Scientist: The target is a peptidase A2 domain-containing protein from Candidatus Woesearchaeota: MSKSFRYKEMNRPKGGGSAKTPMLPITLIGDNSFDSFGLIDSGADYSVIPEGIAQLLGLKYDGEKHPTFGIGGSVHCIDSKMQIQIEMDRRKYTIIIPVKVILGKKGDDMPILIGRAVFFDKFEITFMQKQMKFRLKKV

The starting nanobody, numbered sequentially along its chain, is: DVQLVESGGGVVQPGGSLRLSCVASGYISRVNIIGWYRQAPGKEREKVAHIFGRDYTIYADSAKGRFTISRDESKNTVYLQMNSLRPEDTAAYYCRAFSYSKYREYWGQGTLVTVSS

Structure prediction before any mutation:
Amino acid sequence: MSKSFRYKEMNRPKGGGSAKTPMLPITLIGDNSFDSFGLIDSGADYSVIPEGIAQLLGLKYDGEKHPTFGIGGSVHCIDSKMQIQIEMDRRKYTIIIPVKVILGKKGDDMPILIGRAVFFDKFEITFMQKQMKFRLKKV
Amino acid sequence: DVQLVESGGGVVQPGGSLRLSCVASGYISRVNIIGWYRQAPGKEREKVAHIFGRDYTIYADSAKGRFTISRDESKNTVYLQMNSLRPEDTAAYYCRAFSYSKYREYWGQGTLVTVSS
Repeated sequence: MSKSFRYKEMNRPKGGGSAKTPMLPITLIGDNSFDSFGLIDSGADYSVIPEGIAQLLGLKYDGEKHPTFGIGGSVHCIDSKMQIQIEMDRRKYTIIIPVKVILGKKGDDMPILIGRAVFFDKFEITFMQKQMKFRLKKV
Repeated sequence: DVQLVESGGGVVQPGGSLRLSCVASGYISRVNIIGWYRQAPGKEREKVAHIFGRDYTIYADSAKGRFTISRDESKNTVYLQMNSLRPEDTAAYYCRAFSYSKYREYWGQGTLVTVSS
């Protein structure tokens, strides 16, 4: 089972305009489930969400704070899990992925990042840059 | 789509107060983040305060303790109460909304705040 997705505009900070990026339509499941997009990031070990998203979903993130590093320096995060649903033509796939919840104002407005843990074990991802598309294949 | 209309800007002396309003209309049920940005002449636009979902608020350091963001769901209106205003708060203030389901941001036209003696 595979499906192609078009890249989607994402605003760059500080007047850089926008860029088309591999944004996957996903449904975030929780206390207040809602549709969103996740940026597929093969450079990230783990998926990342801002604290506001964790609050909206009612996620438990009461574990130890620890630093993590990314663009813009270090920030603090707490490990959690997030249930997401992906629609592939006639089928919906629901998976639980580990996430890092980025604390404080440095995480607000950041995109939801989909990293390698669990997600990349369940899907093969093909990037077709010339066409500004990517494809998911369930494995 | 979402439309945002700001009001409440004006001229005020240092130490004064203003309350900005942002009335939202259209498909507002899909908005996950709403709040305020500002842009002073010659400066980059910067975040002031915003609300995730119903009531999770975040403030820029420059706003903490002086500004309060709030909402009136019955009027689809978000407020920015600005107290102890300083000349450095002089800027155009913009309402911004963001929708994760559309992955799209929406901006108002802005309202001007001038703090001068």

Colleague: All structures and outcomes here are computed predictions, not experimental measurements.

Scientist: What does F52Y do? The binder's Phe52, in CDR2, lies against target Gly52 and Asp108.

Colleague: The mutant scores level with the start, which remains the working design. Tyrosine keeps both contacts and adds a hydrogen bond to Asp108, with no evident benefit.

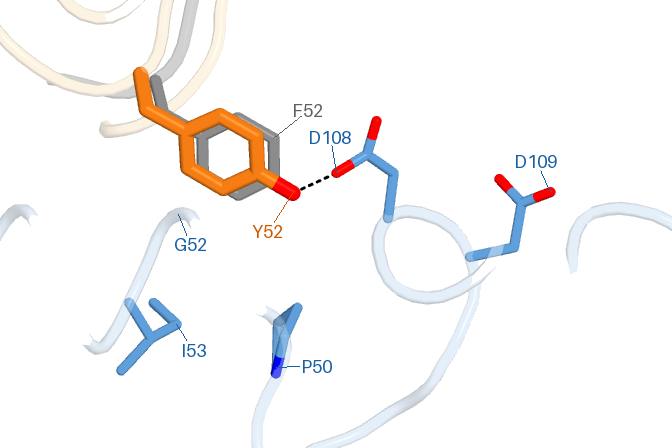
F52Y near target Gly52 and Asp108, with the old side chain gray, the new one orange and target residues blue. Each close-up shows one of several predicted models, with close polar atoms joined by dashes; the text follows the consensus of the predictions, so the two can differ.

Scientist: In CDR3, Tyr103 nestles against target Lys8, Met10, Met23 and Phe37. What about Y103T?

Colleague: That is expected to be a far weaker binder. Its pose is uncertain, but threonine is probably too small and polar to cover this largely hydrophobic patch.

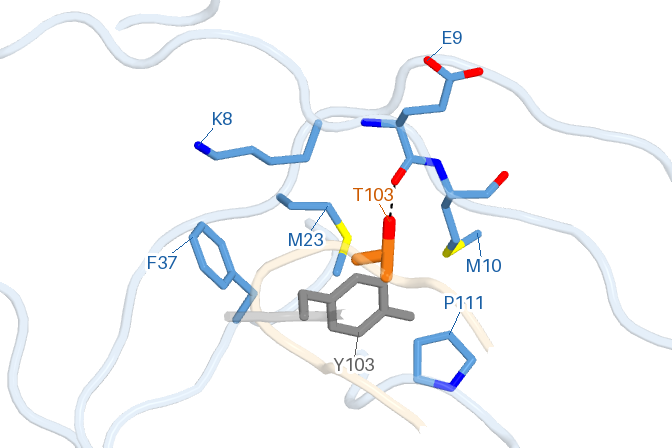
Y103T beside target Lys8, Met10, Met23 and Phe37.

Scientist: Y56K replaces a CDR2 tyrosine that hydrogen-bonds to target Glu51 and rests on Glu51, Gly52 and Gln55. How does it fare?

Colleague: It scores far below the working design, and no reliable structure emerges. Lysine could in principle pair with Glu51, but it presumably cannot replace a flat ring lying on the helix.

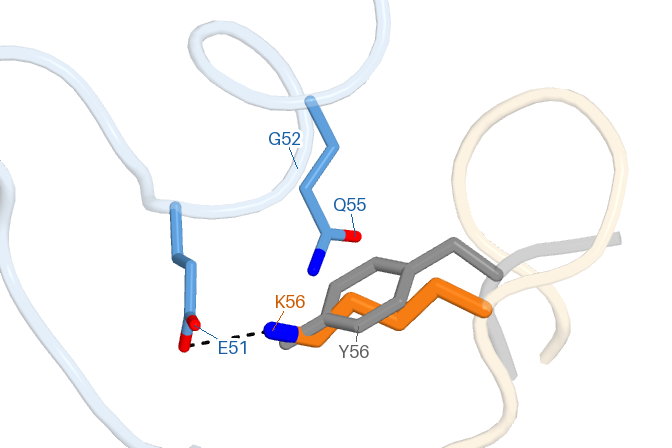
Y56K beside target Glu51, Gly52 and Gln55.

Scientist: And Y100F? Tyr100 in CDR3 touches target Phe34, Ser36, Ile53 and Ile112.

Colleague: The substitution is expected to hurt. The new contacts are uncertain, but since only the hydroxyl is removed, that group likely has a useful polar role.

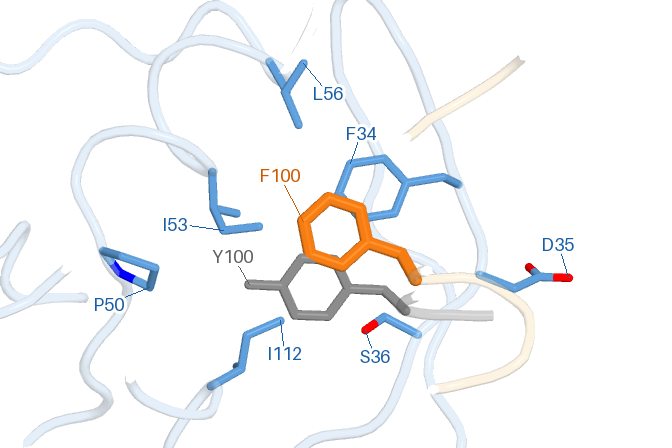
Y100F among target Phe34, Ser36, Ile53 and Ile112.

Scientist: What happens with Y103G, at the binder tyrosine facing target Met10, Met23 and Phe37?

Colleague: A much weaker binder is expected, with no dependable pose. Glycine probably leaves the patch uncovered and may also loosen the loop.

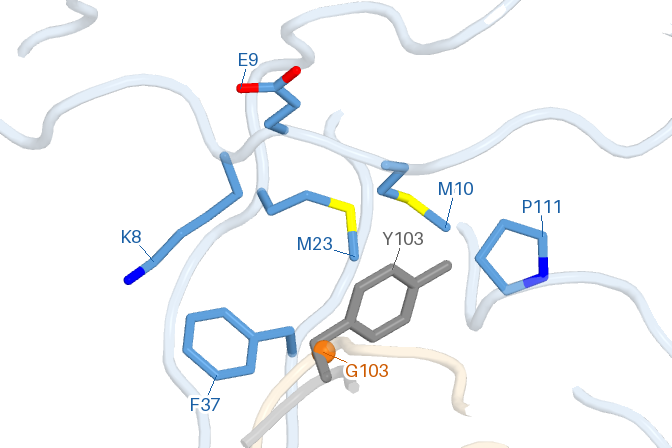
Y103G near target Met10, Met23 and Phe37.

Scientist: Y56W changes the binder ring that sits on the target helix and bonds to Glu51. Does it matter?

Colleague: It scores about the same, so tyrosine stays. Tryptophan loses the hydrogen bond but still covers target Glu51, Gly52 and Gln55, suggesting that the broad ring matters more than the hydroxyl.

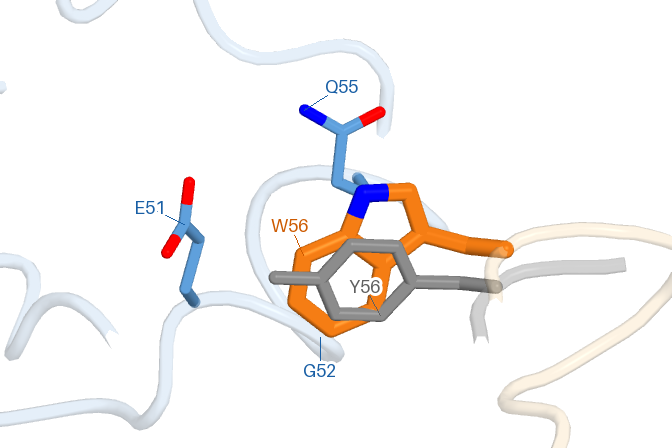
Y56W against target Glu51, Gly52 and Gln55.

Scientist: How about Y103L, where the binder's tyrosine meets target Lys8, Met10, Met23 and Phe37?

Colleague: No real change is expected, and it is not adopted. Leucine reaches the same residues. Set beside threonine and glycine, it suggests that this patch needs hydrophobic bulk, which need not be aromatic.

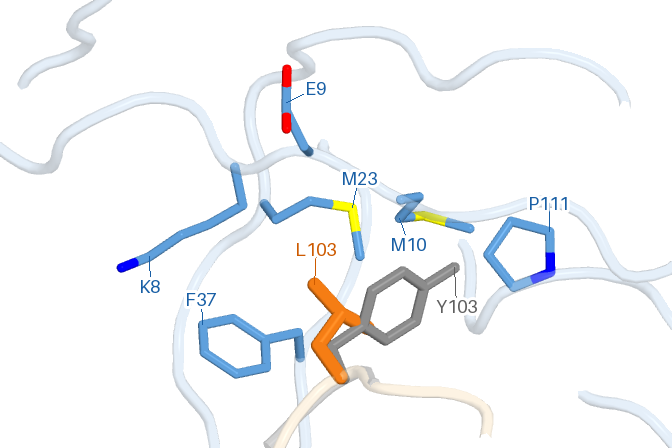
Y103L beside target Lys8, Met10, Met23 and Phe37.

Scientist: Lys102 in CDR3 only grazes target Lys8 and Phe37. What does K102T do?

Colleague: This mutant is expected to be a far stronger binder and becomes the working design. The Thr102 backbone hydrogen-bonds to target Lys8. Binder Tyr100 gains hydrogen bonds from its backbone to target Ser36 and from its hydroxyl to the Met110 backbone, while the binder's Ser101 side chain bonds to the target's Asp35 backbone. Some packing on target Asp108 and Phe34 is lost. Threonine may favor an extended loop along the target's strands while removing a positive charge near Lys8.

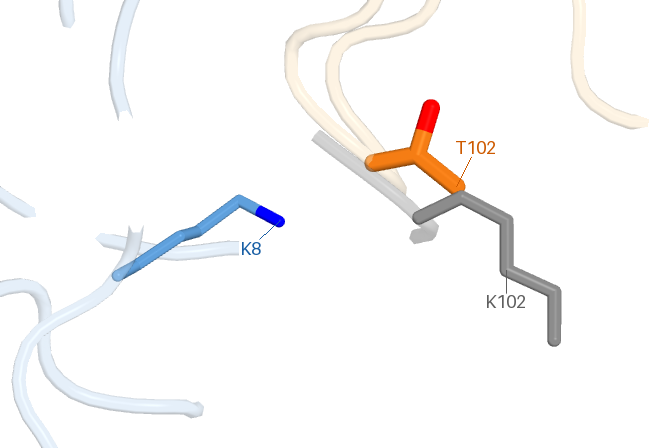
K102T next to target Lys8.

Scientist: What about V31F with F52Y? Val31 in CDR1 has no lasting target contact, and binder Phe52 now rests on target Gly52, Ile53 and Leu56.

Colleague: Together they score far below the working design. Phe31 finds no steady partner either. Tyr52 leaves target Ile53 and Leu56 for Asp108, bonding to its backbone, and binder Thr102 loses its bond to target Lys8. That rearrangement may be the cost, but neither substitution can be blamed alone.

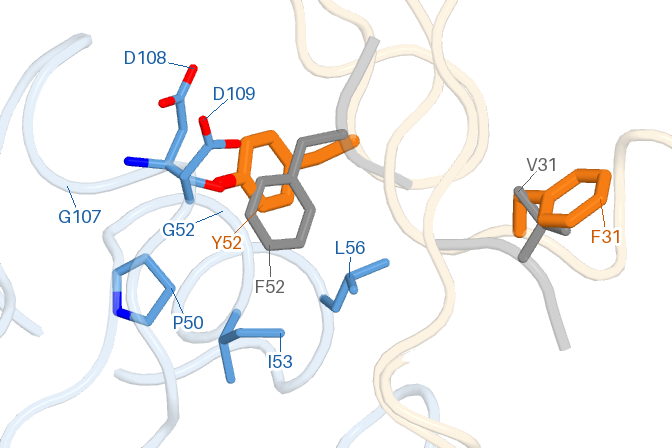
V31F and F52Y, with target Gly52, Ile53, Leu56 and Asp108.

Scientist: Y59V alters a CDR2 residue that just brushes target Lys105. What follows?

Colleague: It is expected neither to help nor to hurt, and is left out. Val59 has no stable target contact, so the position seems peripheral, although binder Tyr37 loses its hydrogen bond to target Asp109.

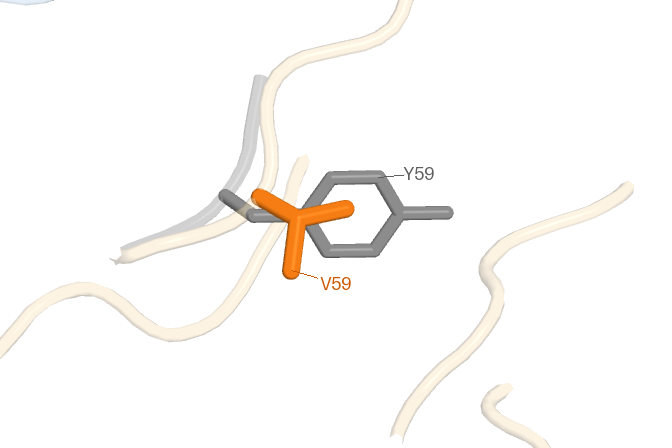
Y59V, with no target residue close enough to be drawn.

Scientist: And G53K? The binder's Gly53, in CDR2, makes only glancing contact with target Leu56.

Colleague: It is expected to hurt badly. Lysine hardly engages Leu56 either, while binder Phe52 comes off target Ile53 and binder Tyr37 loses its bond to Asp109. That bond also vanishes harmlessly in Y59V, so a likelier cause is that the loop needs glycine's small size or flexibility.

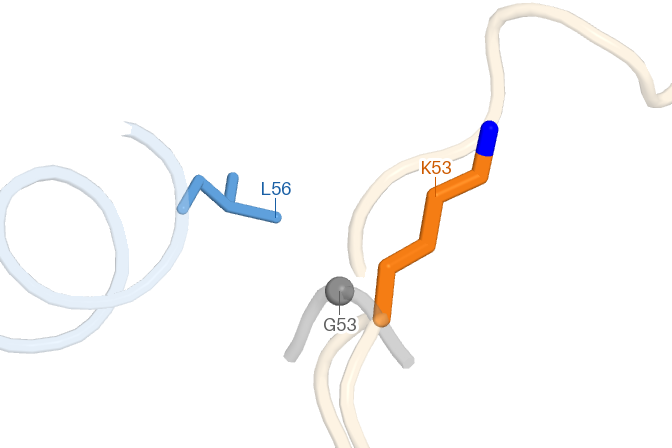
G53K near target Leu56.

Scientist: Y56V comes paired with E105D. Binder Tyr56 covers target Glu51, Gly52 and Gln55, whereas Glu105 in CDR3 has no consistent contact. What is the result?

Colleague: The pair scores below the working design. Val56 retains only Gln55, and Asp105 skims target Asn11. Reduced coverage of the helix would fit the other substitutions at binder position 56, though the two effects are not separated.

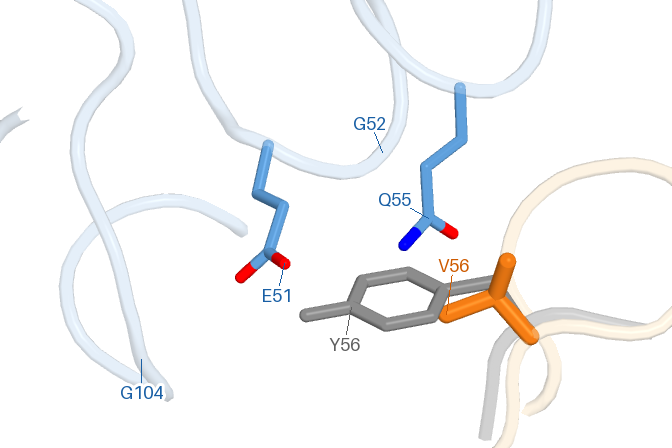
Y56V beside target Glu51, Gly52 and Gln55.

Scientist: Asn32 in CDR1 scarcely reaches target Phe34 and Leu56. How does N32H fare?

Colleague: It is expected to help, and joins K102T in the working design. Histidine settles against both residues, probably because its ring offers these hydrophobic side chains more surface than the small amide does.

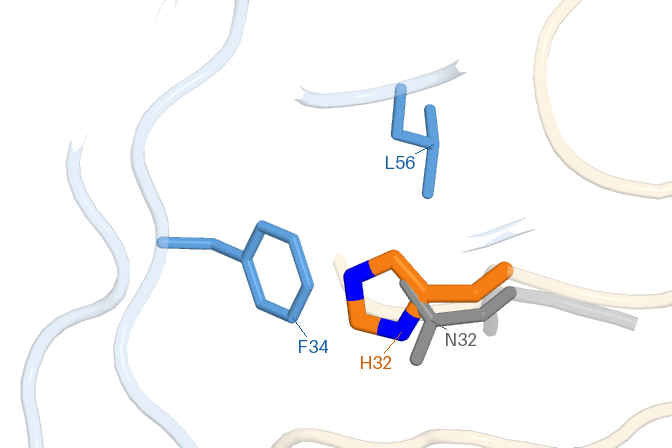
N32H beside target Phe34 and Leu56.

Scientist: What about F52Y with E105N? Binder Phe52 now touches target Pro50, Gly52, Ile53 and Leu56, and binder Glu105 still lacks a steady partner.

Colleague: This mutant scores above the working design, and both substitutions are carried forward. Tyr52 lies against target Gly52 and Asp108, hydrogen-bonding to Asp108 and the Asp109 backbone. Asn105 lightly meets target Asn11, Arg12 and Pro13. The new bonds may contribute, but F52Y alone is neutral in the starting design, so the gain could depend on Asn105 or on the earlier substitutions.

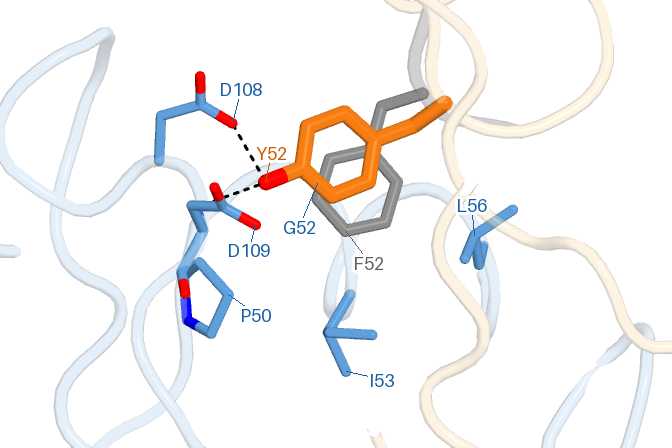
F52Y near target Gly52, Asp108 and Asp109.

Scientist: Y52R and G53Y change neighbors in the binder, the tyrosine bonded to target Asp108 and Asp109 and the glycine near target Leu56. What happens?

Colleague: The mutant is expected to be a far weaker binder. Arg52 forms a salt bridge with Asp108, and Tyr53 presses on target Gly52 and Ile53. However, binder His32 loses target Leu56, and binder Tyr56 loses target Glu51. Bulk in place of glycine may displace these neighbors, consistent with G53K, but the arginine could share the blame.

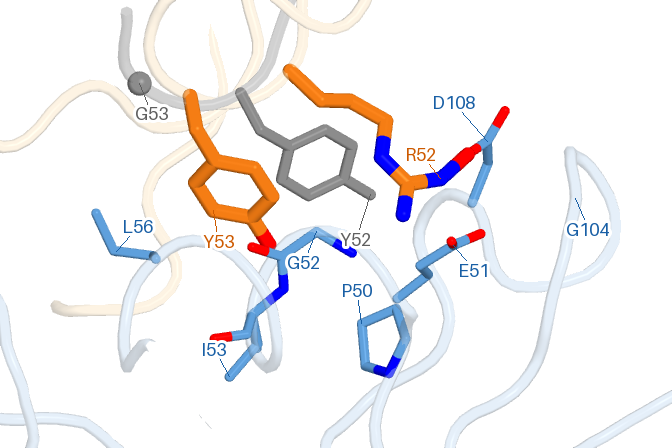
Y52R and G53Y among target Glu51, Gly52, Ile53, Leu56 and Asp108.

Scientist: Ile58 in CDR2 sits against target Gly104, Lys105 and Asp108. What does I58R do?

Colleague: It scores far below the working design. Arginine makes salt bridges to target Glu51 and Asp108, but binder His50, Tyr52 and Tyr100 lose their respective hydrogen bonds to target Asp108, Asp109 and Met110. The long, charged side chain seems to disturb a network worth more than the bridges it adds.

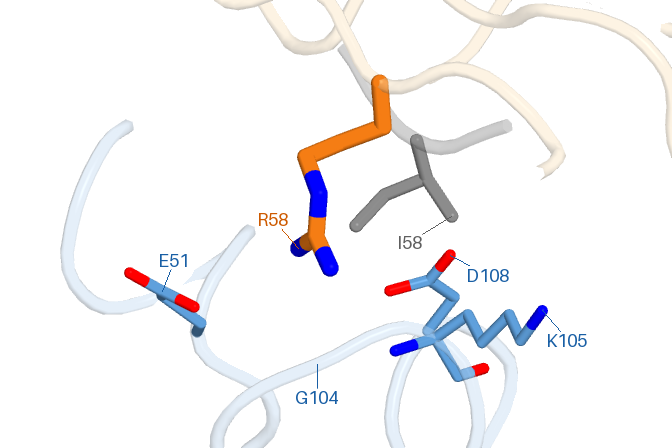
I58R among target Glu51, Gly104, Lys105 and Asp108.

Scientist: And Y52F with S101R? Binder Tyr52 bonds to target Asp108 and Asp109, and Ser101 in CDR3 bonds to the backbone of target Asp35.

Colleague: The combination is expected to hurt and is not kept. Phe52 returns to target Pro50, Gly52, Ile53 and Leu56, while Arg101 trades the backbone bond for a salt bridge with Asp35. The lost hydrogen bonds may outweigh the new contacts, though either substitution could be responsible.

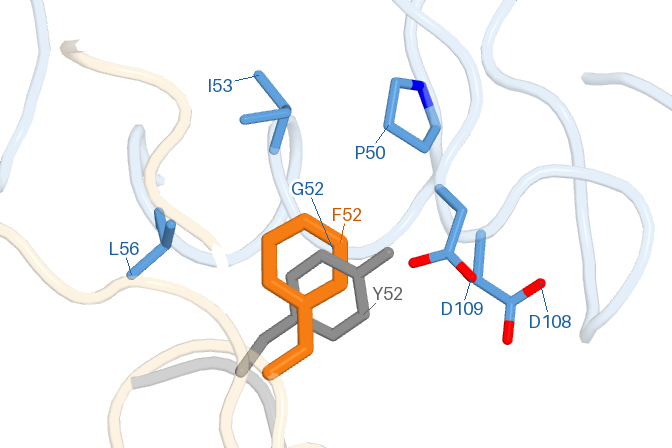
Y52F near target Pro50, Gly52, Ile53, Leu56 and Asp108.

Scientist: Which design is best overall?

Colleague: The one carrying N32H, F52Y, K102T and E105N. Its interface is confidently modelled, and it is expected to be a far stronger binder than the start. Its sequence is: DVQLVESGGGVVQPGGSLRLSCVASGYISRVHIIGWYRQAPGKEREKVAHIYGRDYTIYADSAKGRFTISRDESKNTVYLQMNSLRPEDTAAYYCRAFSYSTYRNYWGQGTLVTVSS

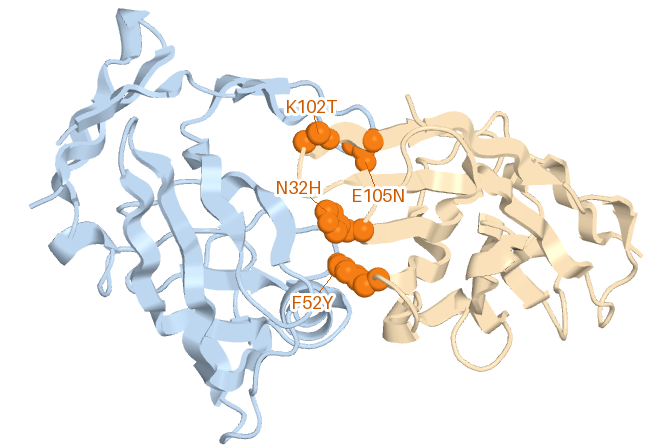
The final complex, with the target pale blue, the binder pale orange and the side chains that differ from the start as orange spheres.

Scientist: So what does this target want from a binder?

Colleague: The predictions favor a CDR3 that hydrogen-bonds along the target's strands, with tyrosine at 100, probably serine at 101, and threonine rather than lysine at 102. Position 103 needs a large hydrophobic side chain, tyrosine or leucine, over target Met10, Met23 and Phe37. They also favor an aromatic ring at binder position 56 on the target helix, and histidine at 32 against target Phe34 and Leu56.

The target's acidic Asp108 and Asp109 are met by hydrogen bonds from binder Tyr37, His50 and Tyr52 and salt bridges from Lys47 and Arg96. Of these, only position 52 is varied, and the value of tyrosine there appears to depend on context.

The predictions argue against small residues at binder position 103, lysine at 56, bulk in place of Gly53 and arginine in place of Ile58. Be wary of trading existing hydrogen bonds and packing for charge pairs, since every mutant here that gains a salt bridge scores below its working design.